# Substitutions in a nanobody against GrpE

The target is GrpE from Actinomycetes, possibly a single domain of the protein.

Target sequence: MADLDNLRKRYARELDRERTTERSRVAGAWLPIVDNLERAISHAGDQSDAVLDGLRGILEQALQVLEQFGYPRDAQAGVPFDPERHEVVGVVDQPDTTPGTVVEVVRPGYGDGSRQLRPAAVVVSRRGE

Starting nanobody: QVQLVESGGGVVQTGDSLMLSCTVSGHTFRTYNLGWFRQTPRKQREFVAAIENIGGKAIYGNSVKGRFTVSRDNAKNMVYLRMNSLKPEDTAVYFCAVAPPGVGLSLRPENYAYWGQGTQVTVSS

In silico complex, binder last:
């Protein structure tokens, strides 16, 4: 009786891990498409356009889908560096900032730290004098 | 081709509240992240707050967190900075700015492409 319960609990955990792994693999395959959409909207210039407004709506829907699956967009600066959320791509002197603060997000991340599809690429402050 | 105009500055007392506005002319408002910076005559521009064009997420400088709130109104092409519990050290010229498309939020002034002329806020003791 106790061995059967332990086996059932183990299978439930294994299924949950497999579901999470496949979910992140599929979601991760969409990230280059989301990045390209965001880039295209950024490069469309400074003109208002009904097509661009439609593309912004599509981007917002894609981001909401990612969030619903547990991968919210992370483009937040002004927070302490967190290796579960961030990848350092640069270090700068920023004297009015606590050392180890994210001062710039170069590329958005997706995830909440516990389930990280992709870390945000960030520039962090170091101790300046 | 982007013009930013700040308004709402003035002289207030310690503990007062004040709301700054920034009107962003033209069509880039919805495309750009928006930031607020401040400067005193002897210091570099200090980051105050920023708000993302996507999702409306906001960040704040450590010296103003909990006291200031940034918001945006996409219908009016305006961004606001509500400043509560003002202190003499908040005295500065306040600037709004927009960051280039396709980047995340930044605390660094050099990552902002267009700047307003500034509005003076003076907090008396």
């Amino acid at each position: 009786m106790a061995d059967l319960d332990n086996l059932r609990k183990r299978y439930a955990r294994e299924l949950d891990r497999e579901r999470t792994t496949e979910r992140s693999r599929v979601a991760g395959a969409w990230l280059p498409i989301v990045d390209n959409l965001e880039r295209a909207i950024s490069h469309a210039g400074d003109q208002s356009d009904a097509v661009l407004d439609g593309l912004r709506g599509i981007l917002e829907q894609a981001l909401q889908v990612l969030e619903q699956f547990g991968y919210p967009r992370d483009a937040q600066a002004g927070v302490p560096f967190d290796p579960e959320r961030h990848e350092v791509v640069g270090v700068v002197d920023q004297p009015d900032t606590t050392p180890g603060t994210v001062v710039e997000v170069v590329r958005p991340g997706y995830g909440d730290g516990s389930r990280q599809l992709r870390p945000a690429a960030v520039v962090v402050s170091r101790r300046g004098e | 081709q982007v013009q930013l105009v700040e308004s709402g500055g003035g002289v207030v007392q310690t503990g007062d509240s004040l709301m700054l506005s920034c009107t962003v002319s033209g069509h880039t408002f919805r495309t750009y992240n928006l930031g607020w910076f401040r400067q005193t005559p002897r210091k570099q521009r200090e980051f105050v707050a920023a708000i993302e064009n996507i999702g409306g997420k906001a960040i704040y400088g450590n010296s103003v967190k909990g006291r200031f709130t940034v918001s945006r109104d996409n219908a009016k092409n305006m961004v606001y900075l509500r400043m509560n519990s003002l202190k003499p050290e908040d005295t500065a010229v306040y600037f709004c700015a927009v960051a280039p498309p396709g980047v995340g939020l930044s605390l660094r002034p050099e990552n902002y492409a267009y700047w307003g002329q500034g509005t003076q806020v003076t907090v008396s003791s």

All structures and outcomes here come from computational prediction of the complex and its interface, with nothing measured. Numbering is sequential along each chain and follows no antibody scheme.

In the starting model, CDR3 runs along a target strand, with binder L105 and L107 pairing their backbones with target V105 and V103. Binder S106, R108 and N111 surround target E104. In CDR2, E52 forms a salt bridge with target R73, and I54 rests against the target's helical residues E38 and L59. CDR1 meets the target loop around D46.

## 1. A58I/G104I

Owing to A58I/G104I, the complex is predicted to strengthen. In CDR3, G104 offers only a backbone hydrogen bond to target V105, whereas I104 packs against target V105, R107 and P108. In CDR2, A58 grazes target Q76, and I58 has no steady contact. Added nonpolar packing at 104 is the likelier cause, though neither substitution is isolated. This variant becomes the current lead.

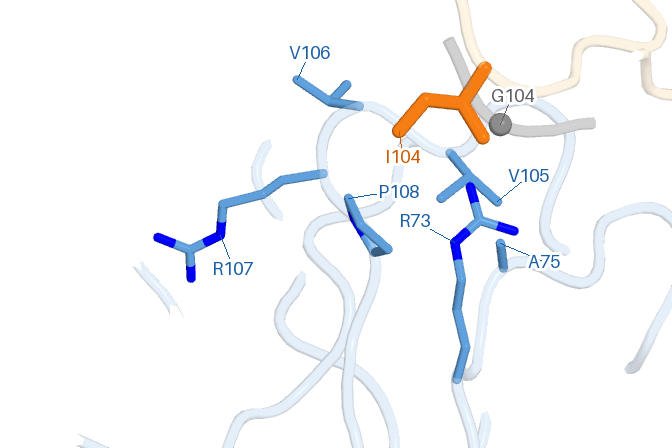
G104I near target V105, R107 and P108, with the old side chain gray, the new one orange and target residues blue. Throughout, dashed lines are the polar contacts of just the one model drawn; only those that persist from model to model count as bonds in the text.

## 2. K57R/L105P

Here K57R/L105P is examined. Predicted binding is diminished by it. In CDR2, R57 trades packing on target Q76 for a hydrogen bond to the backbone of target R73, bringing two positive charges together. In CDR3, proline lacks an amide hydrogen, and P105 loses leucine's backbone bond to target V105. Either change could be responsible, and neither is kept.

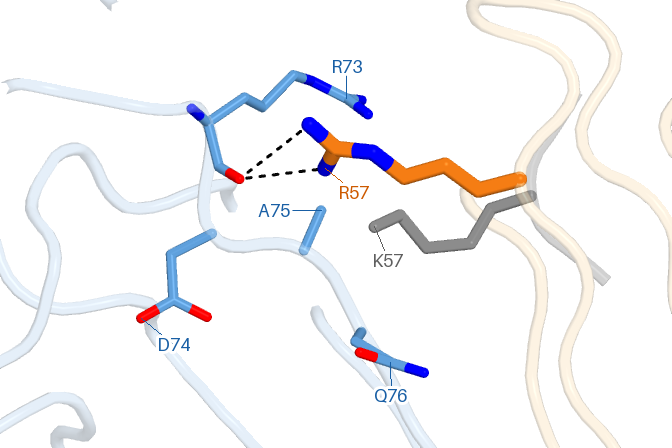
K57R near target R73 and Q76.

## 3. I59L

For the I59L variant, predicted affinity falls relative to the current lead. Both isomers pack against target A77 from CDR2, so the local contact does not explain the result. Elsewhere, binder L105 loses its backbone bond to target V105, suggesting a shifted fit. I59 stays.

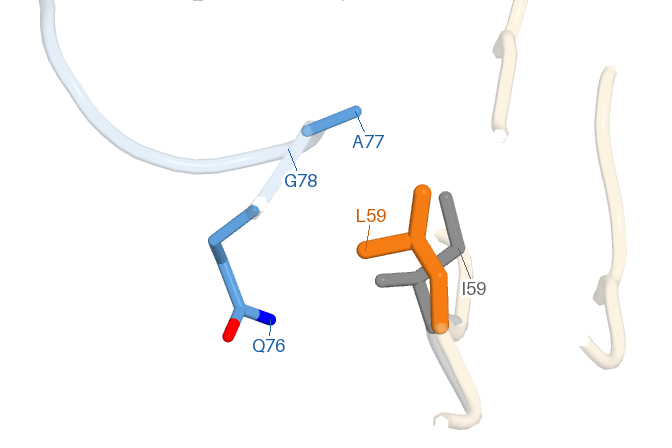
I59L beside target Q76, A77 and G78.

## 4. E52T/L105I/S106V

Owing to E52T/L105I/S106V, the modelled complex weakens greatly, and no reliable binding arrangement emerges. The substitutions remove the CDR2 carboxylate that pairs with target R73 and the CDR3 hydroxyl that bonds to the backbone of target V103. Those losses plausibly matter, but cannot be separated from the change at 105. The variant is dropped.

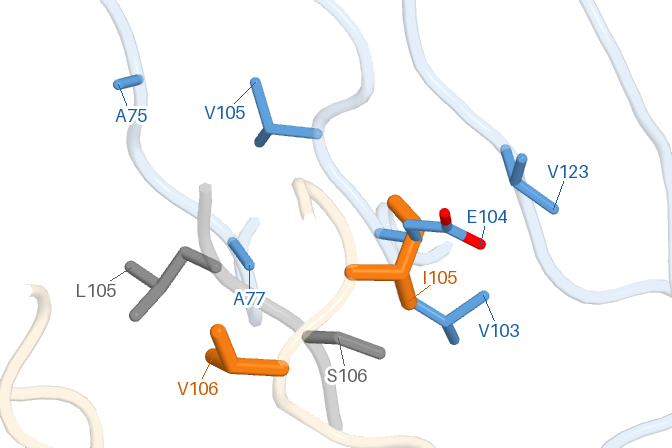
L105I/S106V laid onto the earlier pose, near target A77, V103, E104 and V105.

## 5. I104W

Here I104W is examined. Predicted binding is sharply diminished, and the nanobody cannot be placed with confidence. Isoleucine fits against target V105, R107 and P108, where tryptophan's rigid fused rings may be too broad. I104 stays.

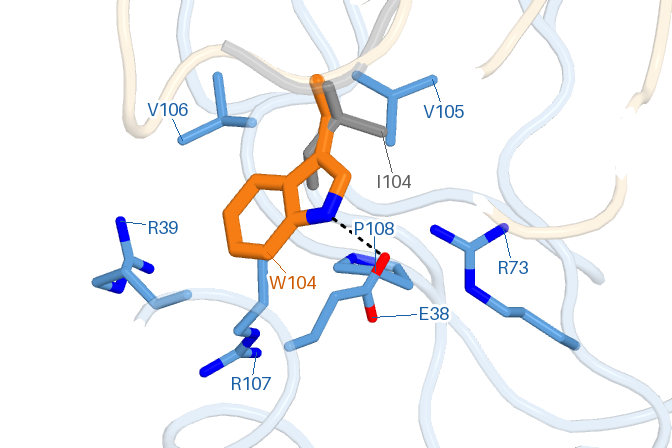
I104W among target E38, V105, R107 and P108.

## 6. L105Q

For the L105Q variant, computed affinity rises. Glutamine preserves leucine's packing on target A77 and its backbone pairing with target V105, while adding a hydrogen bond to the A77 backbone. Its amide appears to satisfy a polar group that leucine cannot. This variant becomes the current lead.

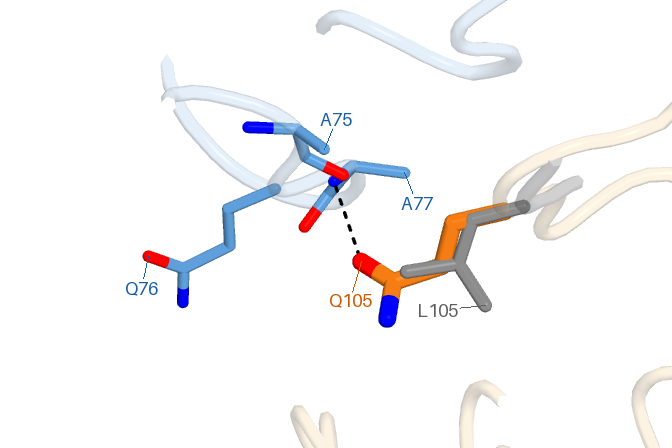
L105Q beside target A75, Q76 and A77.

## 7. V103G/I104Y/Q105P

Owing to V103G/I104Y/Q105P in CDR3, the complex is expected to weaken. Binder position 103 has no steady contact either way, and Y104 still packs on target V105 and P108. However, the backbone bonds from 104 and 105 to target V105 disappear, as does glutamine's bond to target A77. Proline is again a plausible cause, though it is not isolated. The current lead stands.

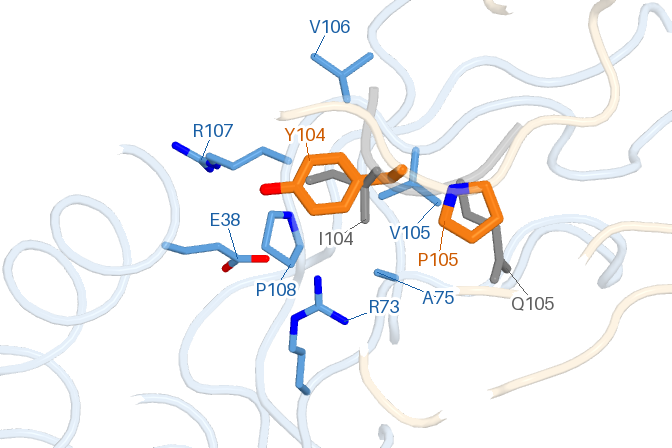
I104Y/Q105P near target V105, V106 and P108.

## 8. Y32R/G55L/K57I

Here Y32R/G55L/K57I is examined. Predicted binding is enhanced by it. Previously unengaged positions now reach the target: R32 in CDR1 bonds to the backbone of target S42, and L55 in CDR2 packs against target L63 and R73. I57 only brushes target Q76, where lysine packs. The new contacts probably outweigh that loss, and all three substitutions enter the current lead.

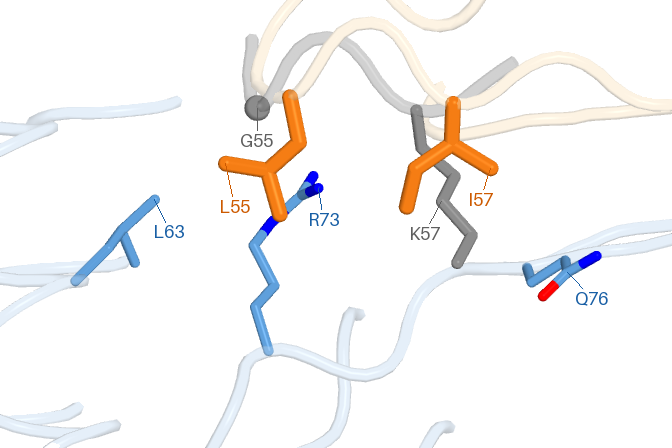
G55L/K57I near target L63, R73 and Q76.

## 9. R30N/N53S/L55I

For the R30N/N53S/L55I variant, predicted affinity falls steeply, leaving no trustworthy pose. In the current lead, R30 in CDR1 forms salt bridges with target D49 and D53, which neutral asparagine cannot replace. The backbone bond from binder N53 to target R56 and the packing of binder L55 may also suffer. The variant is set aside.

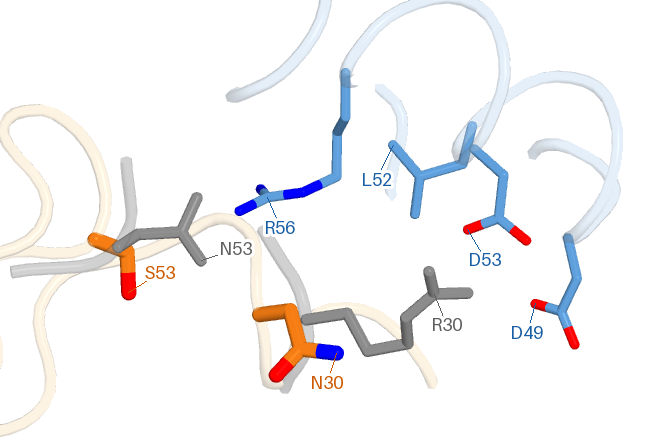
R30N/N53S laid onto the earlier pose, near target D49, L52, D53 and R56.

## 10. T31S/L55K/R108I

Owing to T31S/L55K/R108I, the modelled complex weakens severely and its geometry becomes uncertain. T31S trims a side chain resting on target S42 and L52, L55K would put a positive charge near target R73, and R108I removes the salt bridge to target E104. Any of these could contribute, and none is kept.

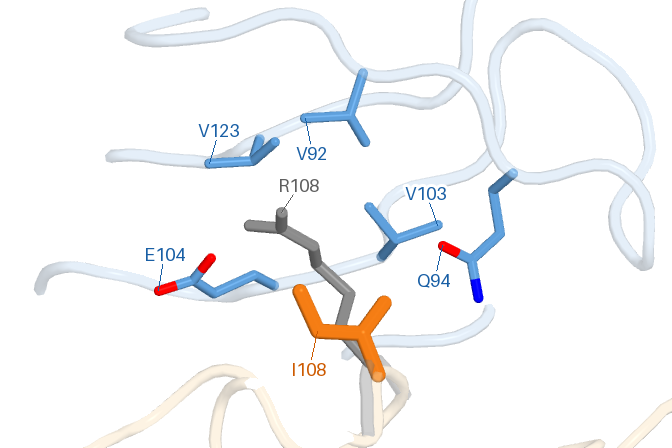
R108I laid onto the earlier pose, near target V92, V103 and E104.

## 11. I54W

Here I54W is examined. Computed binding is greatly diminished, with no dependable placement. I54 nestles among target E38, L59 and R73, in a space that probably cannot hold tryptophan. Isoleucine stays.

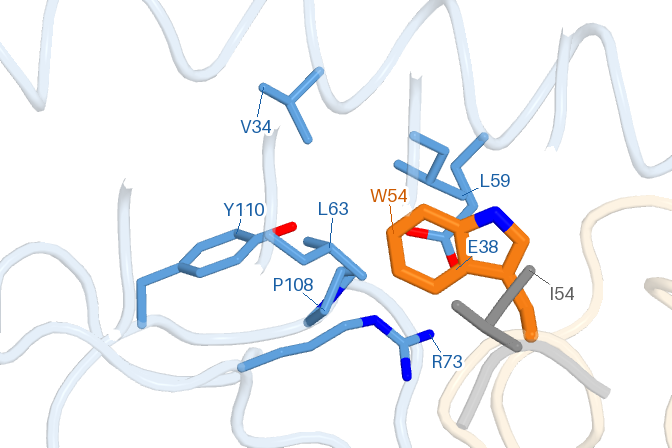
I54W laid onto the earlier pose, among target E38, L59, L63 and R73.

## 12. S106T

For the S106T variant, predicted affinity falls sharply, and no convincing pose is found. Serine bonds to the backbone of target V103 and lies against target E104. Threonine keeps a hydroxyl, so its extra methyl may crowd the closely paired backbones. S106 stays.

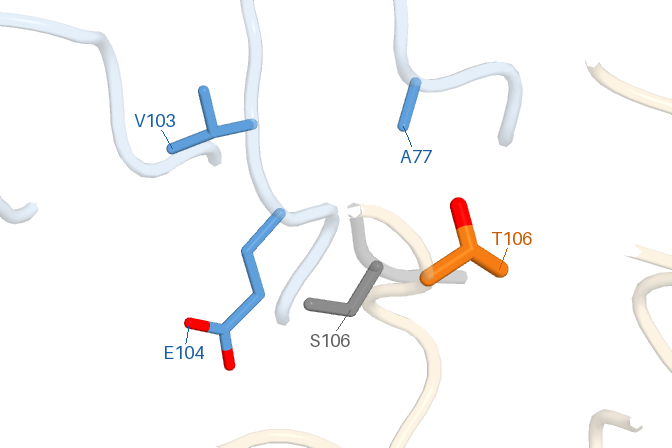
S106T laid onto the earlier pose, beside target A77, V103 and E104.

## 13. P100K

Owing to P100K, the complex is predicted to strengthen. Neither residue at this CDR3 position touches the target steadily, so direct contacts do not explain the gain. Removing proline may let the loop settle differently, as binder L107 gains a backbone hydrogen bond to target Q94. This variant becomes the current lead.

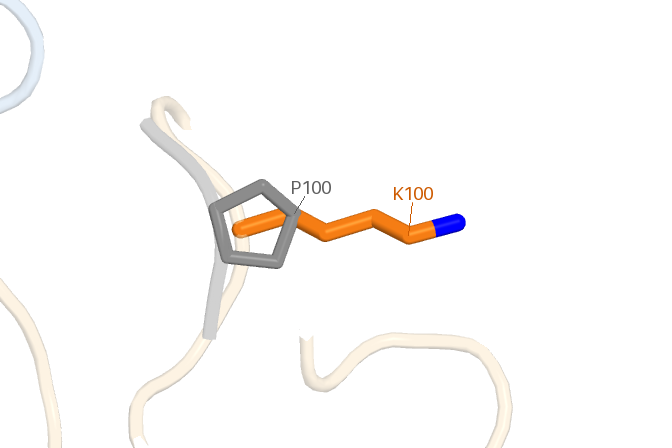
P100K, with no target residue close enough to draw.

## 14. S106R/L107M

Here S106R/L107M is examined. Predicted binding is strongly diminished by it. R106 gains a salt bridge to target E104 but gives up serine's bond to the target V103 backbone. M107 retains leucine's packing but loses the bond to target Q94. The new charge pair apparently cannot make up for these losses, and the variant is dropped.

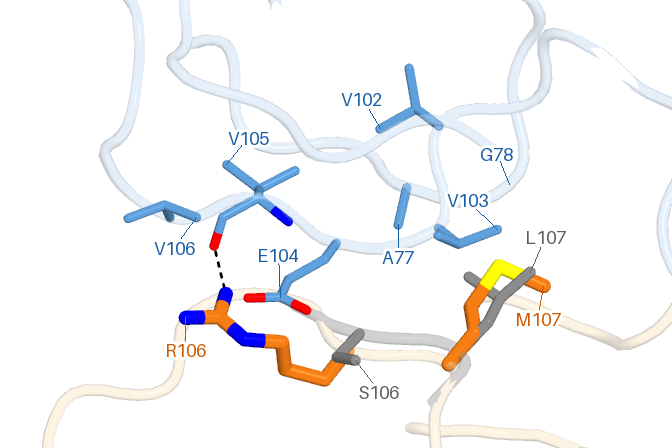
S106R/L107M near target A77, G78, V103 and E104.

## 15. I104Y

For the I104Y variant, predicted affinity stays about level with the current lead. Tyrosine keeps isoleucine's contacts with target V105 and P108 and also reaches target E38, V106 and R107. The wider contact brings no clear benefit, so I104 stays. This tolerance suggests that the loss in variant 7 owes more to its other substitutions.

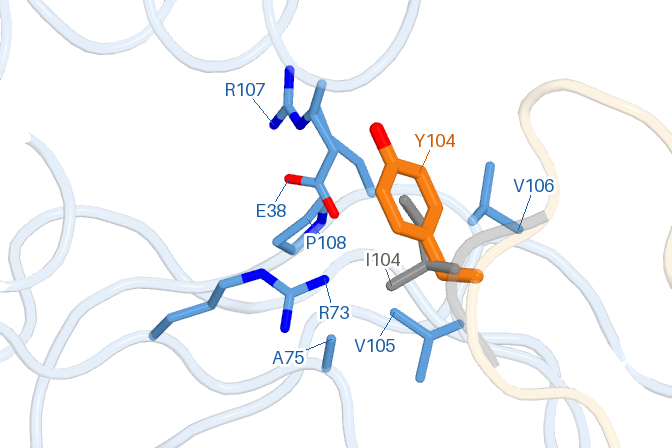
I104Y among target E38, V105, V106, R107 and P108.

## 16. R108G

Owing to R108G, the modelled complex weakens drastically and lacks a credible pose. Arginine both packs against target V92 and V103 and pairs with target E104. Glycine can do neither and may also loosen CDR3. R108 stays.

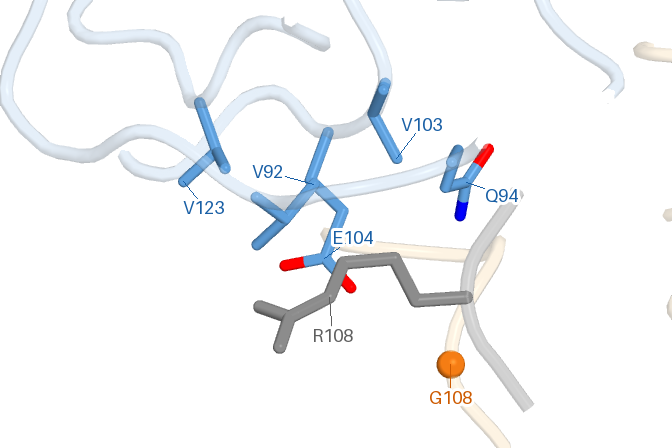
R108G near target V92, V103 and E104.

## The resulting design

The best design is variant 13, carrying Y32R/G55L/K57I/A58I/P100K/G104I/L105Q. It is predicted to bind far better than the start, and its interface is modelled with confidence.

Final sequence: QVQLVESGGGVVQTGDSLMLSCTVSGHTFRTRNLGWFRQTPRKQREFVAAIENILGIIIYGNSVKGRFTVSRDNAKNMVYLRMNSLKPEDTAVYFCAVAKPGVIQSLRPENYAYWGQGTQVTVSS

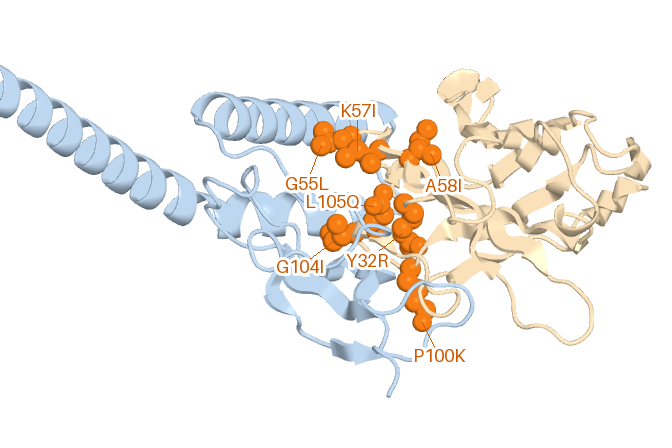
The final complex, with the target pale blue, the binder pale orange and side chains that differ from the start as orange spheres.

## What this target wants

The predictions favor a CDR3 that pairs its backbone with target V103 and V105. On the binder, they favor isoleucine or tyrosine at 104, glutamine at 105 to bond with target A77, and a small serine at 106. Leucine at 107 supplies packing, and arginine at 108 meets target E104. Lysine does better than proline at 100, apparently indirectly.

In CDR2, the favored pattern is E52 opposite target R73, with medium aliphatic side chains at 54, 55 and 59. In CDR1, it is R30 facing target D49 and D53, and R32 reaching target S42. Support for binder positions 30, 32, 52, 55 and 107 comes only from contacts and combined substitutions.

The predictions disfavor tryptophan at binder 54 or 104, leucine at 59, the larger side chains tried at 106, loss of R108, and probably proline at 105.